Interviewer: The target is the chaperone NapD from Azospirillaceae, possibly a single domain of it: MTAPPTRPDTAAGELHIASLLVQVRPDREAAVRTALAAMPGTEIALQERAKMVVTLEGPDEGWIAGRMSDIQHLDGVLAALLVFHHAGPAEAGAI

The starting design is a 64-residue minibinder: SRYIKMLLKILAAGVKEMDGNFEEDMKELIKKAAKSEKEEEELLKVFEEHPDGFEAFYKKVKNN

Folding the sequences together gives this model.
């Protein structure tokens, strides 16, 4: 059984990388940190008190938007601002 | 792509140290963070492919 039939022969694997500036209630920092750590394709690049720079890596814009929504709805998240977005070839197809 | 994530981490951590020309300051941050000359060259290459995106990121992180 080869790759799923939804992948055409010439499908370009794209990789989307985004960063969010996430403002968190000070009393929810540890809980939000734990929740973000449990999300695939999500990484905390920097935290200074209640401000976090969060990096997202996913296959398309819809995935990025969905993860942004998930983060915005976390209890204790006051704001999640998109501050970087890049779409390019997936690394596995680059060599 | 992993270099883009590395650059975002480097830049986020170095925002407070940047006080001059963005391009020169970023190159210095990359030099300090790279673990080898090869890694430094790869990071510089990726940075130079996306200079406006990283500068916009810097301004937003700096101002918030």
């Amino acid at each position: 059984m080869t790759a799923p039939p939804t992948r055409p022969d010439t499908a370009a694997g794209e990789l989307h990388i985004a960063s969010l500036l996430v403002q968190v209630r000070p009393d929810r920092e540890a809980a939000v940190r734990t929740a973000l750590a449990a999300m695939p394709g999500t990484e905390i690049a920097l935290q200074e008190r209640a401000k976090m720079v969060v990096t997202l890596e996913g296959p398309d814009e819809g995935w990025i938007a969905g993860r942004m929504s998930d983060i915005q709805h976390l209890d204790g998240v006051l704001a999640a601002l998109l501050v970087f977005h890049h779409a390019g070839p997936a690394e596995a197809g680059a060599i | 792509s992993r270099y883009i994530k590395m650059l975002l981490k480097i830049l986020a951590a170095g925002v407070k140290e940047m006080d001059g020309n963005f391009e020169e300051d970023m190159k210095e941050l990359i030099k300090k963070a790279a673990k080898s000359e090869k890694e430094e060259e790869e990071l510089l290459k990726v940075f130079e492919e996306h200079p406006d995106g990283f500068e916009a990121f810097y301004k937003k992180v700096k101002n918030n």

Where do they meet?

Designer: On NapD's strands. Binder helices 1 and 4 cover a largely hydrophobic surface that includes target I17, V53, V83 and F84, while helix 1 lysines pair with target E43, E48 and E57. All structures and outcomes here come from computer predictions, with nothing measured.

Interviewer: What do the binder replacements I4T and L8F do?

Designer: They make binding far less likely, by the model. Originally I4 lies against target I17, F84 and H86, and L8 also meets F84. The variant has no reliable placement; a smaller, polar threonine beside a bulky ring may fit this patch poorly.

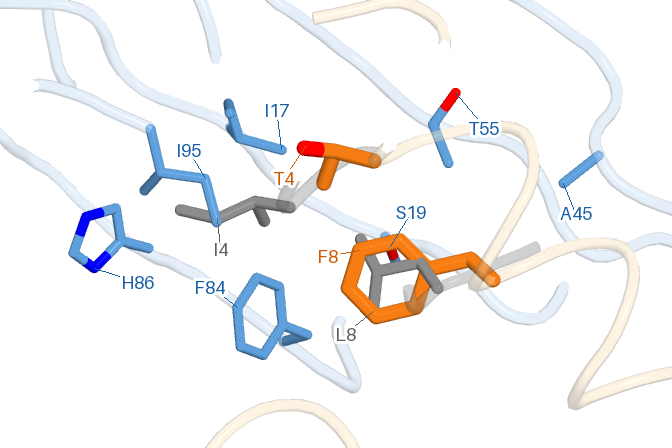
I4T and L8F near target I17, F84 and H86, with old side chains gray, new ones orange and target residues blue. In every panel, a dashed line is a polar contact in that particular model; a bond that most other predictions lack is treated as absent in the text.

Interviewer: How about I4V, L8K and N64S?

Designer: Predicted binding is much less likely, with no dependable pose. Valine shortens position 4, lysine brings charge toward target F84, and serine shortens the terminal residue resting on target L21. Any could contribute.

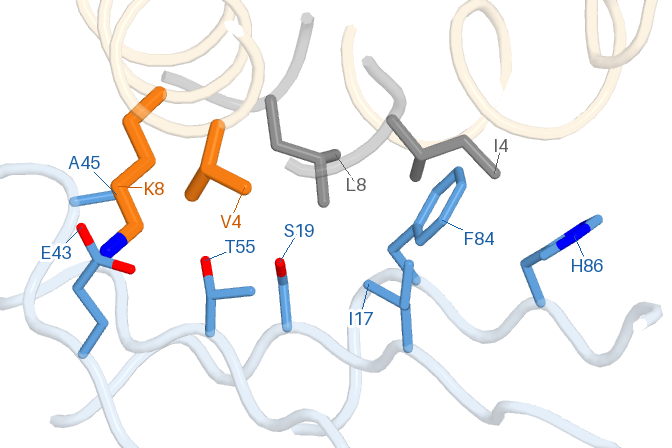
I4V and L8K, overlaid on the earlier pose, near target I17, T55 and F84.

Interviewer: And A12E, V61F and N64D?

Designer: The model finds this far less likely to bind and cannot place it confidently. Binder A12 and V61 both sit against target V53, where charge or bulk may be unwelcome. The new acids could also repel NapD's glutamates.

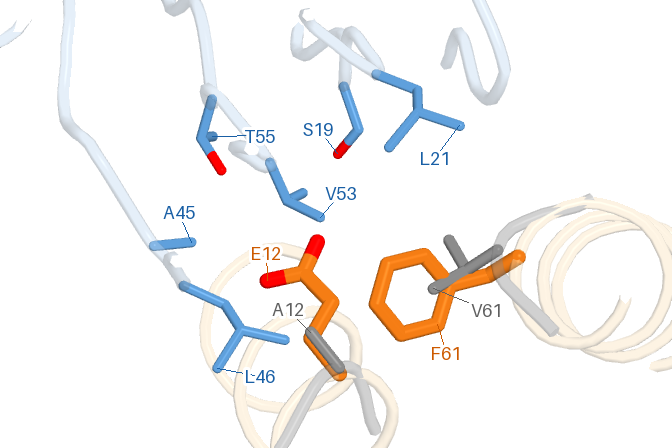
A12E and V61F around target A45, L46 and V53.

Interviewer: What happens with S1K and K5R?

Designer: The predicted chance of binding falls sharply. S1 grazes target L15 and I17, while K5 forms salt bridges with target E43 and E57. Arginine keeps that charge, and without a trustworthy pose the contacts leave the loss unexplained.

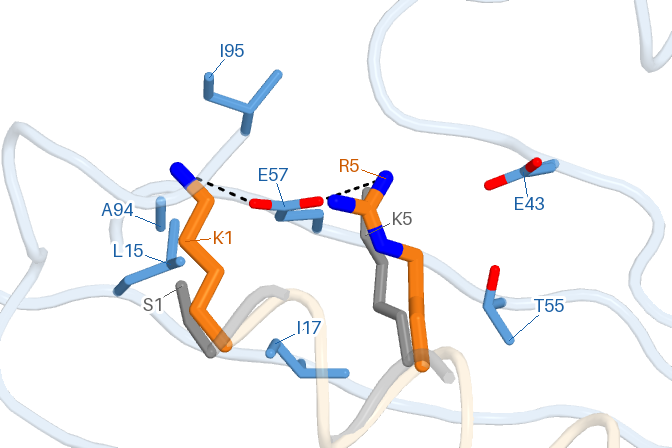
S1K and K5R near target L15, I17, E43 and E57.

Interviewer: What about A13Q and G53Q?

Designer: This variant is more likely to bind, by the model, and becomes the working design. Both original residues hardly reach NapD. Now Q13 hydrogen-bonds to the backbone of target A45, and Q53 rests against target F84, so longer reach may help at either site. Binder H50 also gains target H86, while binder A12 loses target L46.

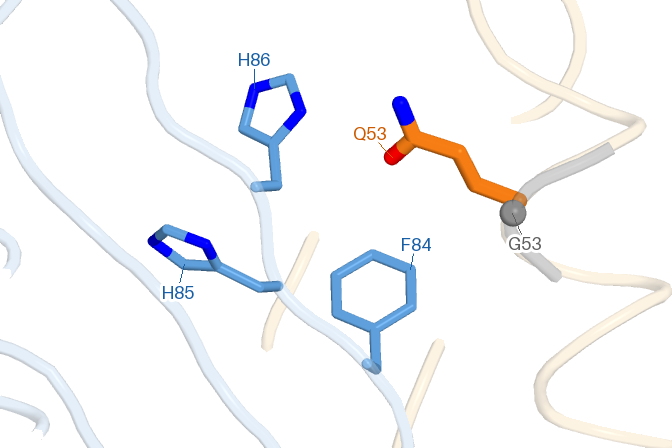
G53Q beside target F84, H85 and H86.

Interviewer: From there, how do Q13V, F57W and K60L fare?

Designer: Binding becomes less likely in the prediction. Valine's side chain cannot hydrogen-bond, and the link to target A45 disappears. That may outweigh W57's new hydrogen bond to target S19, although the effects aren't separated. L60 stays against target V83.

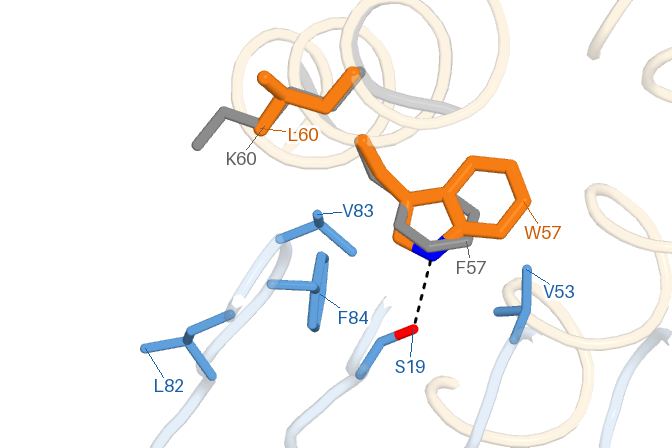
F57W and K60L near target S19, V83 and F84.

Interviewer: And A12V with K60R?

Designer: That pair lowers the modelled likelihood of binding. R60 keeps target V83, but position 12 shifts from target V53 to A45 and L46, and binder Q13 loses its hydrogen bond. The branched valine may disturb how helix 1 sits.

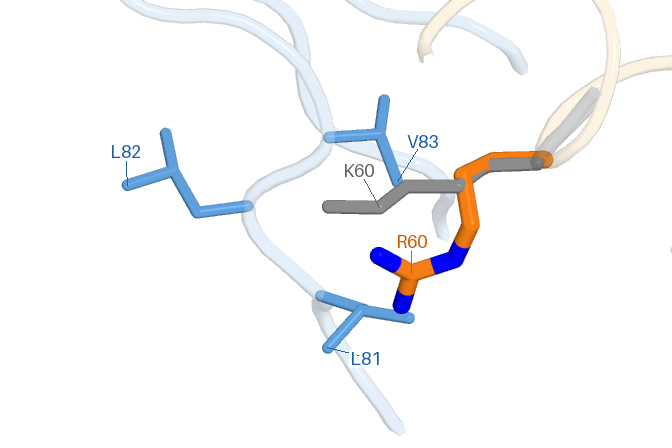
K60R beside target L81, L82 and V83.

Interviewer: What comes of S1L, Q13Y and H50N?

Designer: A design far less likely to bind, by the model. L1 gains target L15, I17 and G88, and Y13 keeps the hydrogen bond while adding target L46. However, position 50 loses target H86 and binder A12 loses target V53. Added contacts alone evidently guarantee little.

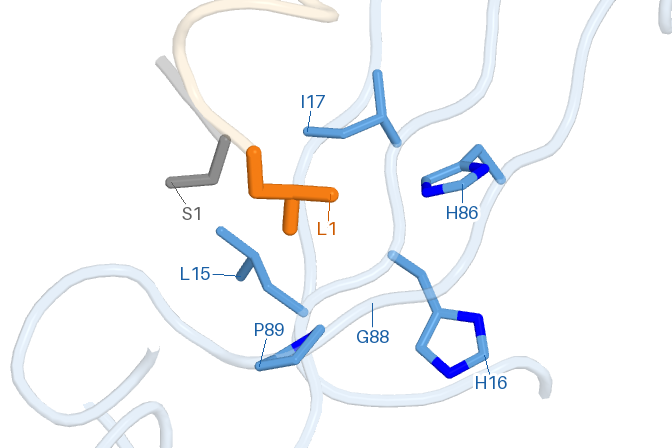
S1L near target L15, I17 and G88.

Interviewer: How about H50R and F57Y?

Designer: The model rates this more likely to bind, so both replacements join the working design. Y57 preserves the ring's contacts with target S19, V53, V83 and F84, while R50 only brushes target H86. Binder V61 gains a backbone hydrogen bond to target K51, suggesting that helix 4 settles better, though neither replacement can take sole credit.

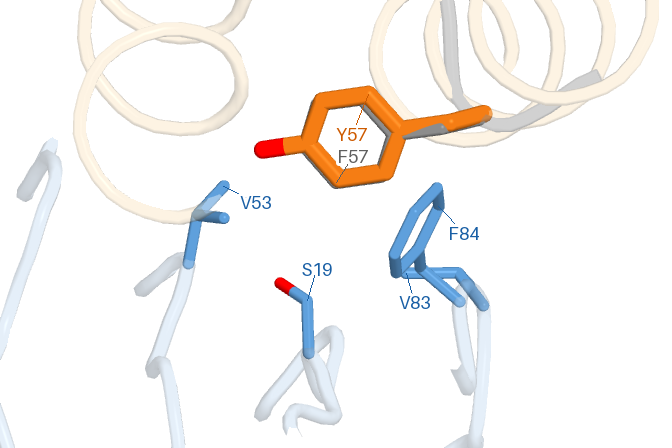
F57Y among target S19, V53, V83 and F84.

Interviewer: What do K5M, K16W and Y57R do?

Designer: They leave it much less likely to bind in the model, with no reliable placement. The lysines had formed salt bridges with target E57 and E48, which neutral replacements cannot do. Arginine also puts charge where tyrosine covered mostly hydrophobic surface.

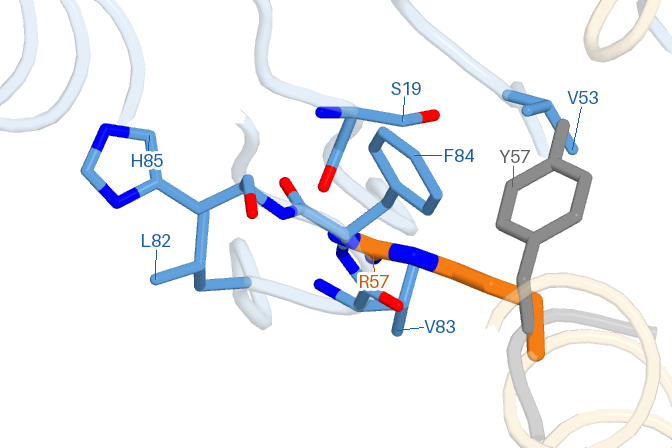
Y57R, overlaid on the earlier pose, near target S19, V53, V83 and F84.

Interviewer: And K16N, Y57L and N64Y?

Designer: Binding is predicted to be far less likely. N16 trades the salt bridge with target E48 for a hydrogen bond, and L57 loses target S19 and V53. Binder Q53 and V61 also lose hydrogen bonds, to target H85 and K51. Y64's new bonds to the backbone of target V22 and Q23 apparently cannot compensate.

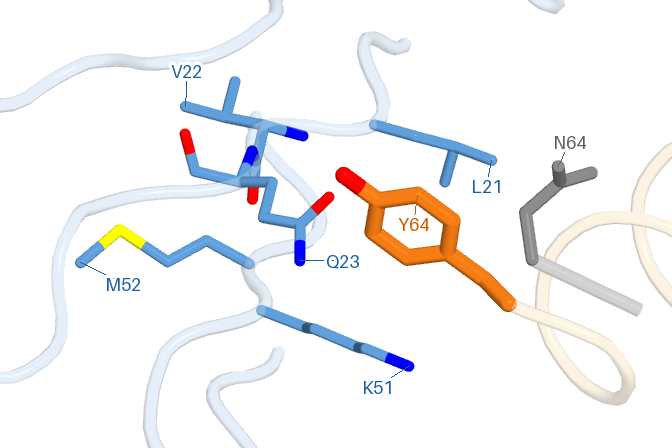
N64Y near target L21, V22, Q23 and K51.

Interviewer: What happens with L8S and Q53F?

Designer: The computed likelihood of binding drops steeply, and the pose becomes uncertain. Serine removes much of the side chain covering target T55 and F84. Phenylalanine cannot reproduce Q53's hydrogen bond to the backbone of target H85. Either loss could matter.

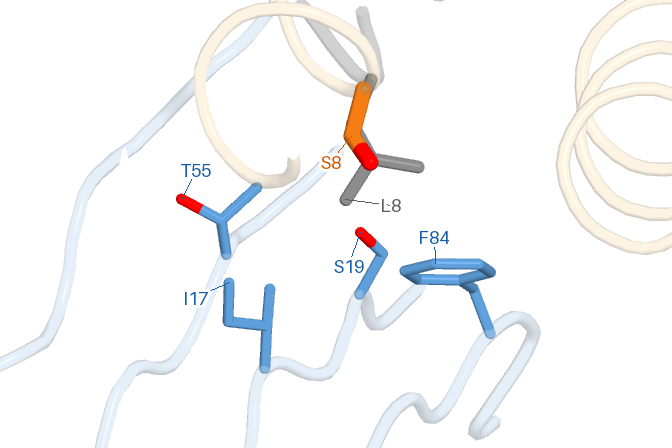
L8S near target I17, S19, T55 and F84.

Interviewer: How do K27M, Q53E and Y57F fare?

Designer: By the model, the variant is less likely to bind. Position 27, in helix 2, has no lasting target contact either way, and F57 keeps the ring's neighbours. E53 loses the bond to target H85 and scarcely reaches F84, plausibly because glutamate lacks glutamine's hydrogen-bond donor.

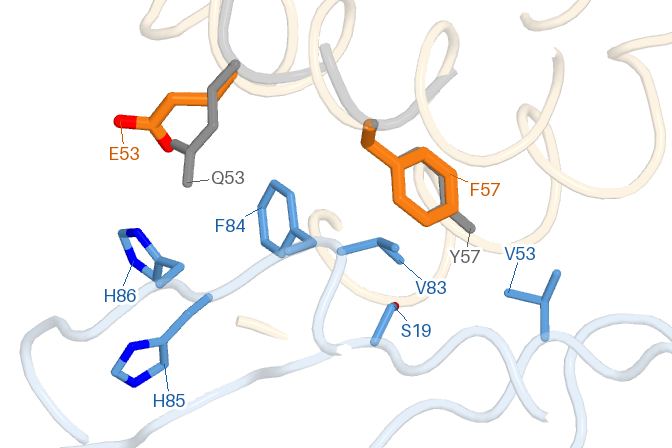
Y57F and Q53E near target S19, F84 and H85.

Interviewer: What about S1M and V61Q?

Designer: They make predicted binding much less likely. M1 reaches target L15, H86 and G88. Q61 remains against target V53 but loses the backbone bond to target K51. A polar side chain may suit that spot poorly, or the larger first residue may shift helix 1.

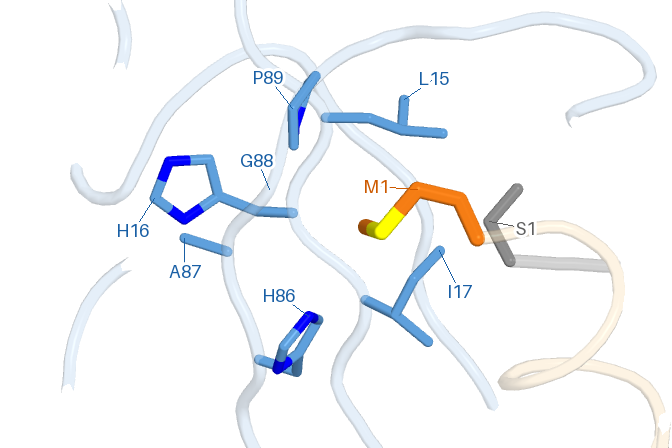
S1M near target L15, H86 and G88.

Interviewer: And I4V with Y57I?

Designer: The model judges it far less likely to bind and finds no convincing pose. Both original residues touch target F84, and both replacements are smaller and branch close to the backbone. Hydrophobicity without the matching shape seems insufficient.

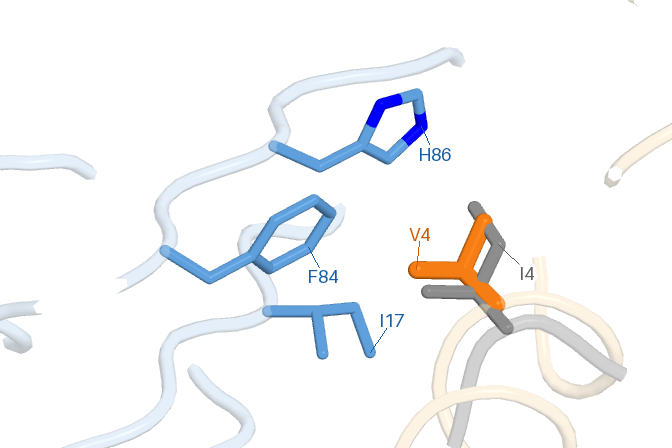
I4V beside target I17, F84 and H86.

Interviewer: What do A12S and N64Q do?

Designer: They reduce the predicted chance of binding. Q64 keeps the contacts with target L21 and K51, but S12 only skims target L46 and V53, where alanine nestled. Its hydroxyl may be unwelcome there. Binder V61 also loses target K51 and V53.

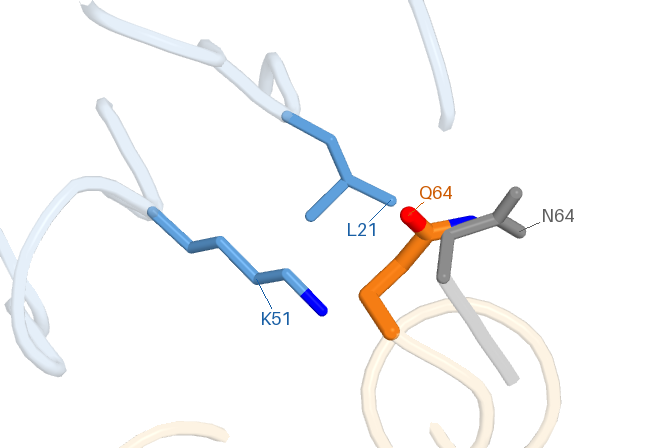
N64Q beside target L21 and K51.

Interviewer: How about L8I, L11I and K60A?

Designer: Binding is more likely, by the model, and all three enter the working design. I8 still meets target T55 and F84, A60 still meets target V83, and position 11 still lacks a steady contact. Elsewhere, binder K9 gains a salt bridge to target E43, and binder Y57 a hydrogen bond to target S19. A subtle reseating could explain the gain.

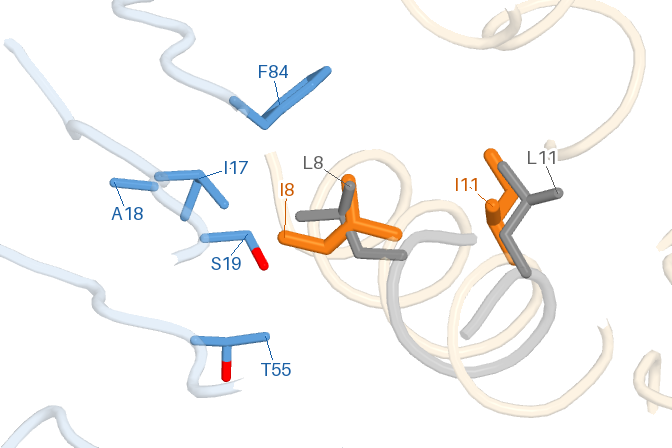
L8I and L11I with target I17, S19, T55 and F84.

Interviewer: What happens with I8L and Q13W?

Designer: This variant comes out less likely to bind in the prediction. W13 keeps the bond to target A45 and adds L46, but L8 loses target T55. Binder K5's salt bridge to target E43 and binder Y57's bond to target S19 also vanish, which may offset the added surface.

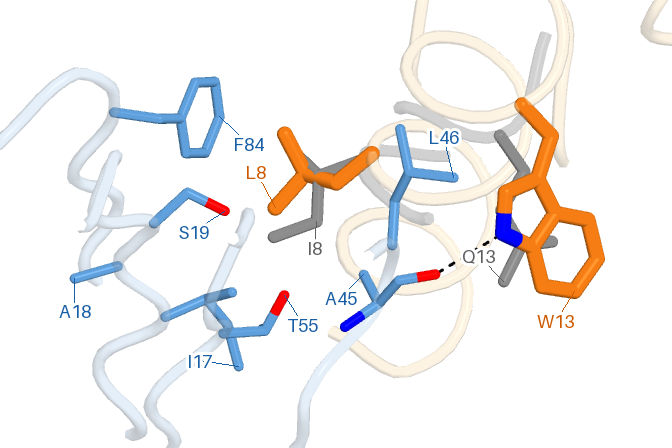
I8L and Q13W near target A45, L46, T55 and F84.

Interviewer: And I8L with N64Y?

Designer: The modelled likelihood of binding falls. L8 retains target T55 and F84, and Y64 adds hydrogen bonds to the backbone of target V22 and Q23, so the contacts don't explain the decline.

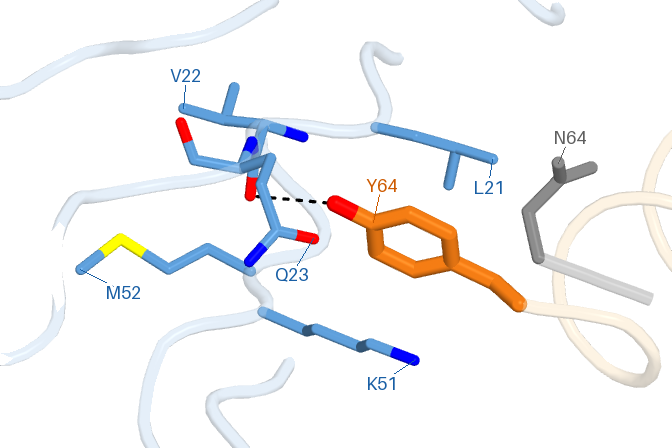
N64Y alongside target L21, V22, Q23 and K51.

Interviewer: Which design is best overall?

Designer: The one carrying L8I, L11I, A13Q, H50R, G53Q, F57Y and K60A. By the model, it has a confident interface and is far more likely to bind than the start: SRYIKMLIKIIAQGVKEMDGNFEEDMKELIKKAAKSEKEEEELLKVFEERPDQFEAYYKAVKNN

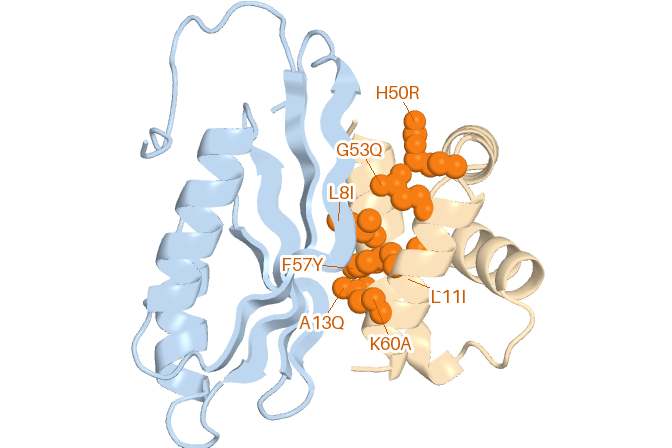
The final complex, with NapD pale blue, the binder pale orange and side chains that differ from the start as orange spheres.

Interviewer: What does this target want from a binder?

Designer: The predictions favor closely fitted hydrophobic cover around target F84, supplied by binder I4, I8, F54 and Y57, whose hydroxyl can also bond to target S19. Small alanines at binder 12 and 60 suffice against target V53 and V83.

Around that core, they favor binder lysines at 5, 9 and 16 facing NapD's glutamates, and glutamines at 13 and 53 bonding to the backbone of target A45 and H85. Binder N64 holds the end against target L21 and K51.

Because the replacements come in groups, the cautions are inferences. The predictions argue against shrinking binder position 4, putting polar residues at 8 or 12, removing the aromatic ring at 57, or enlarging the chain ends merely to add contacts.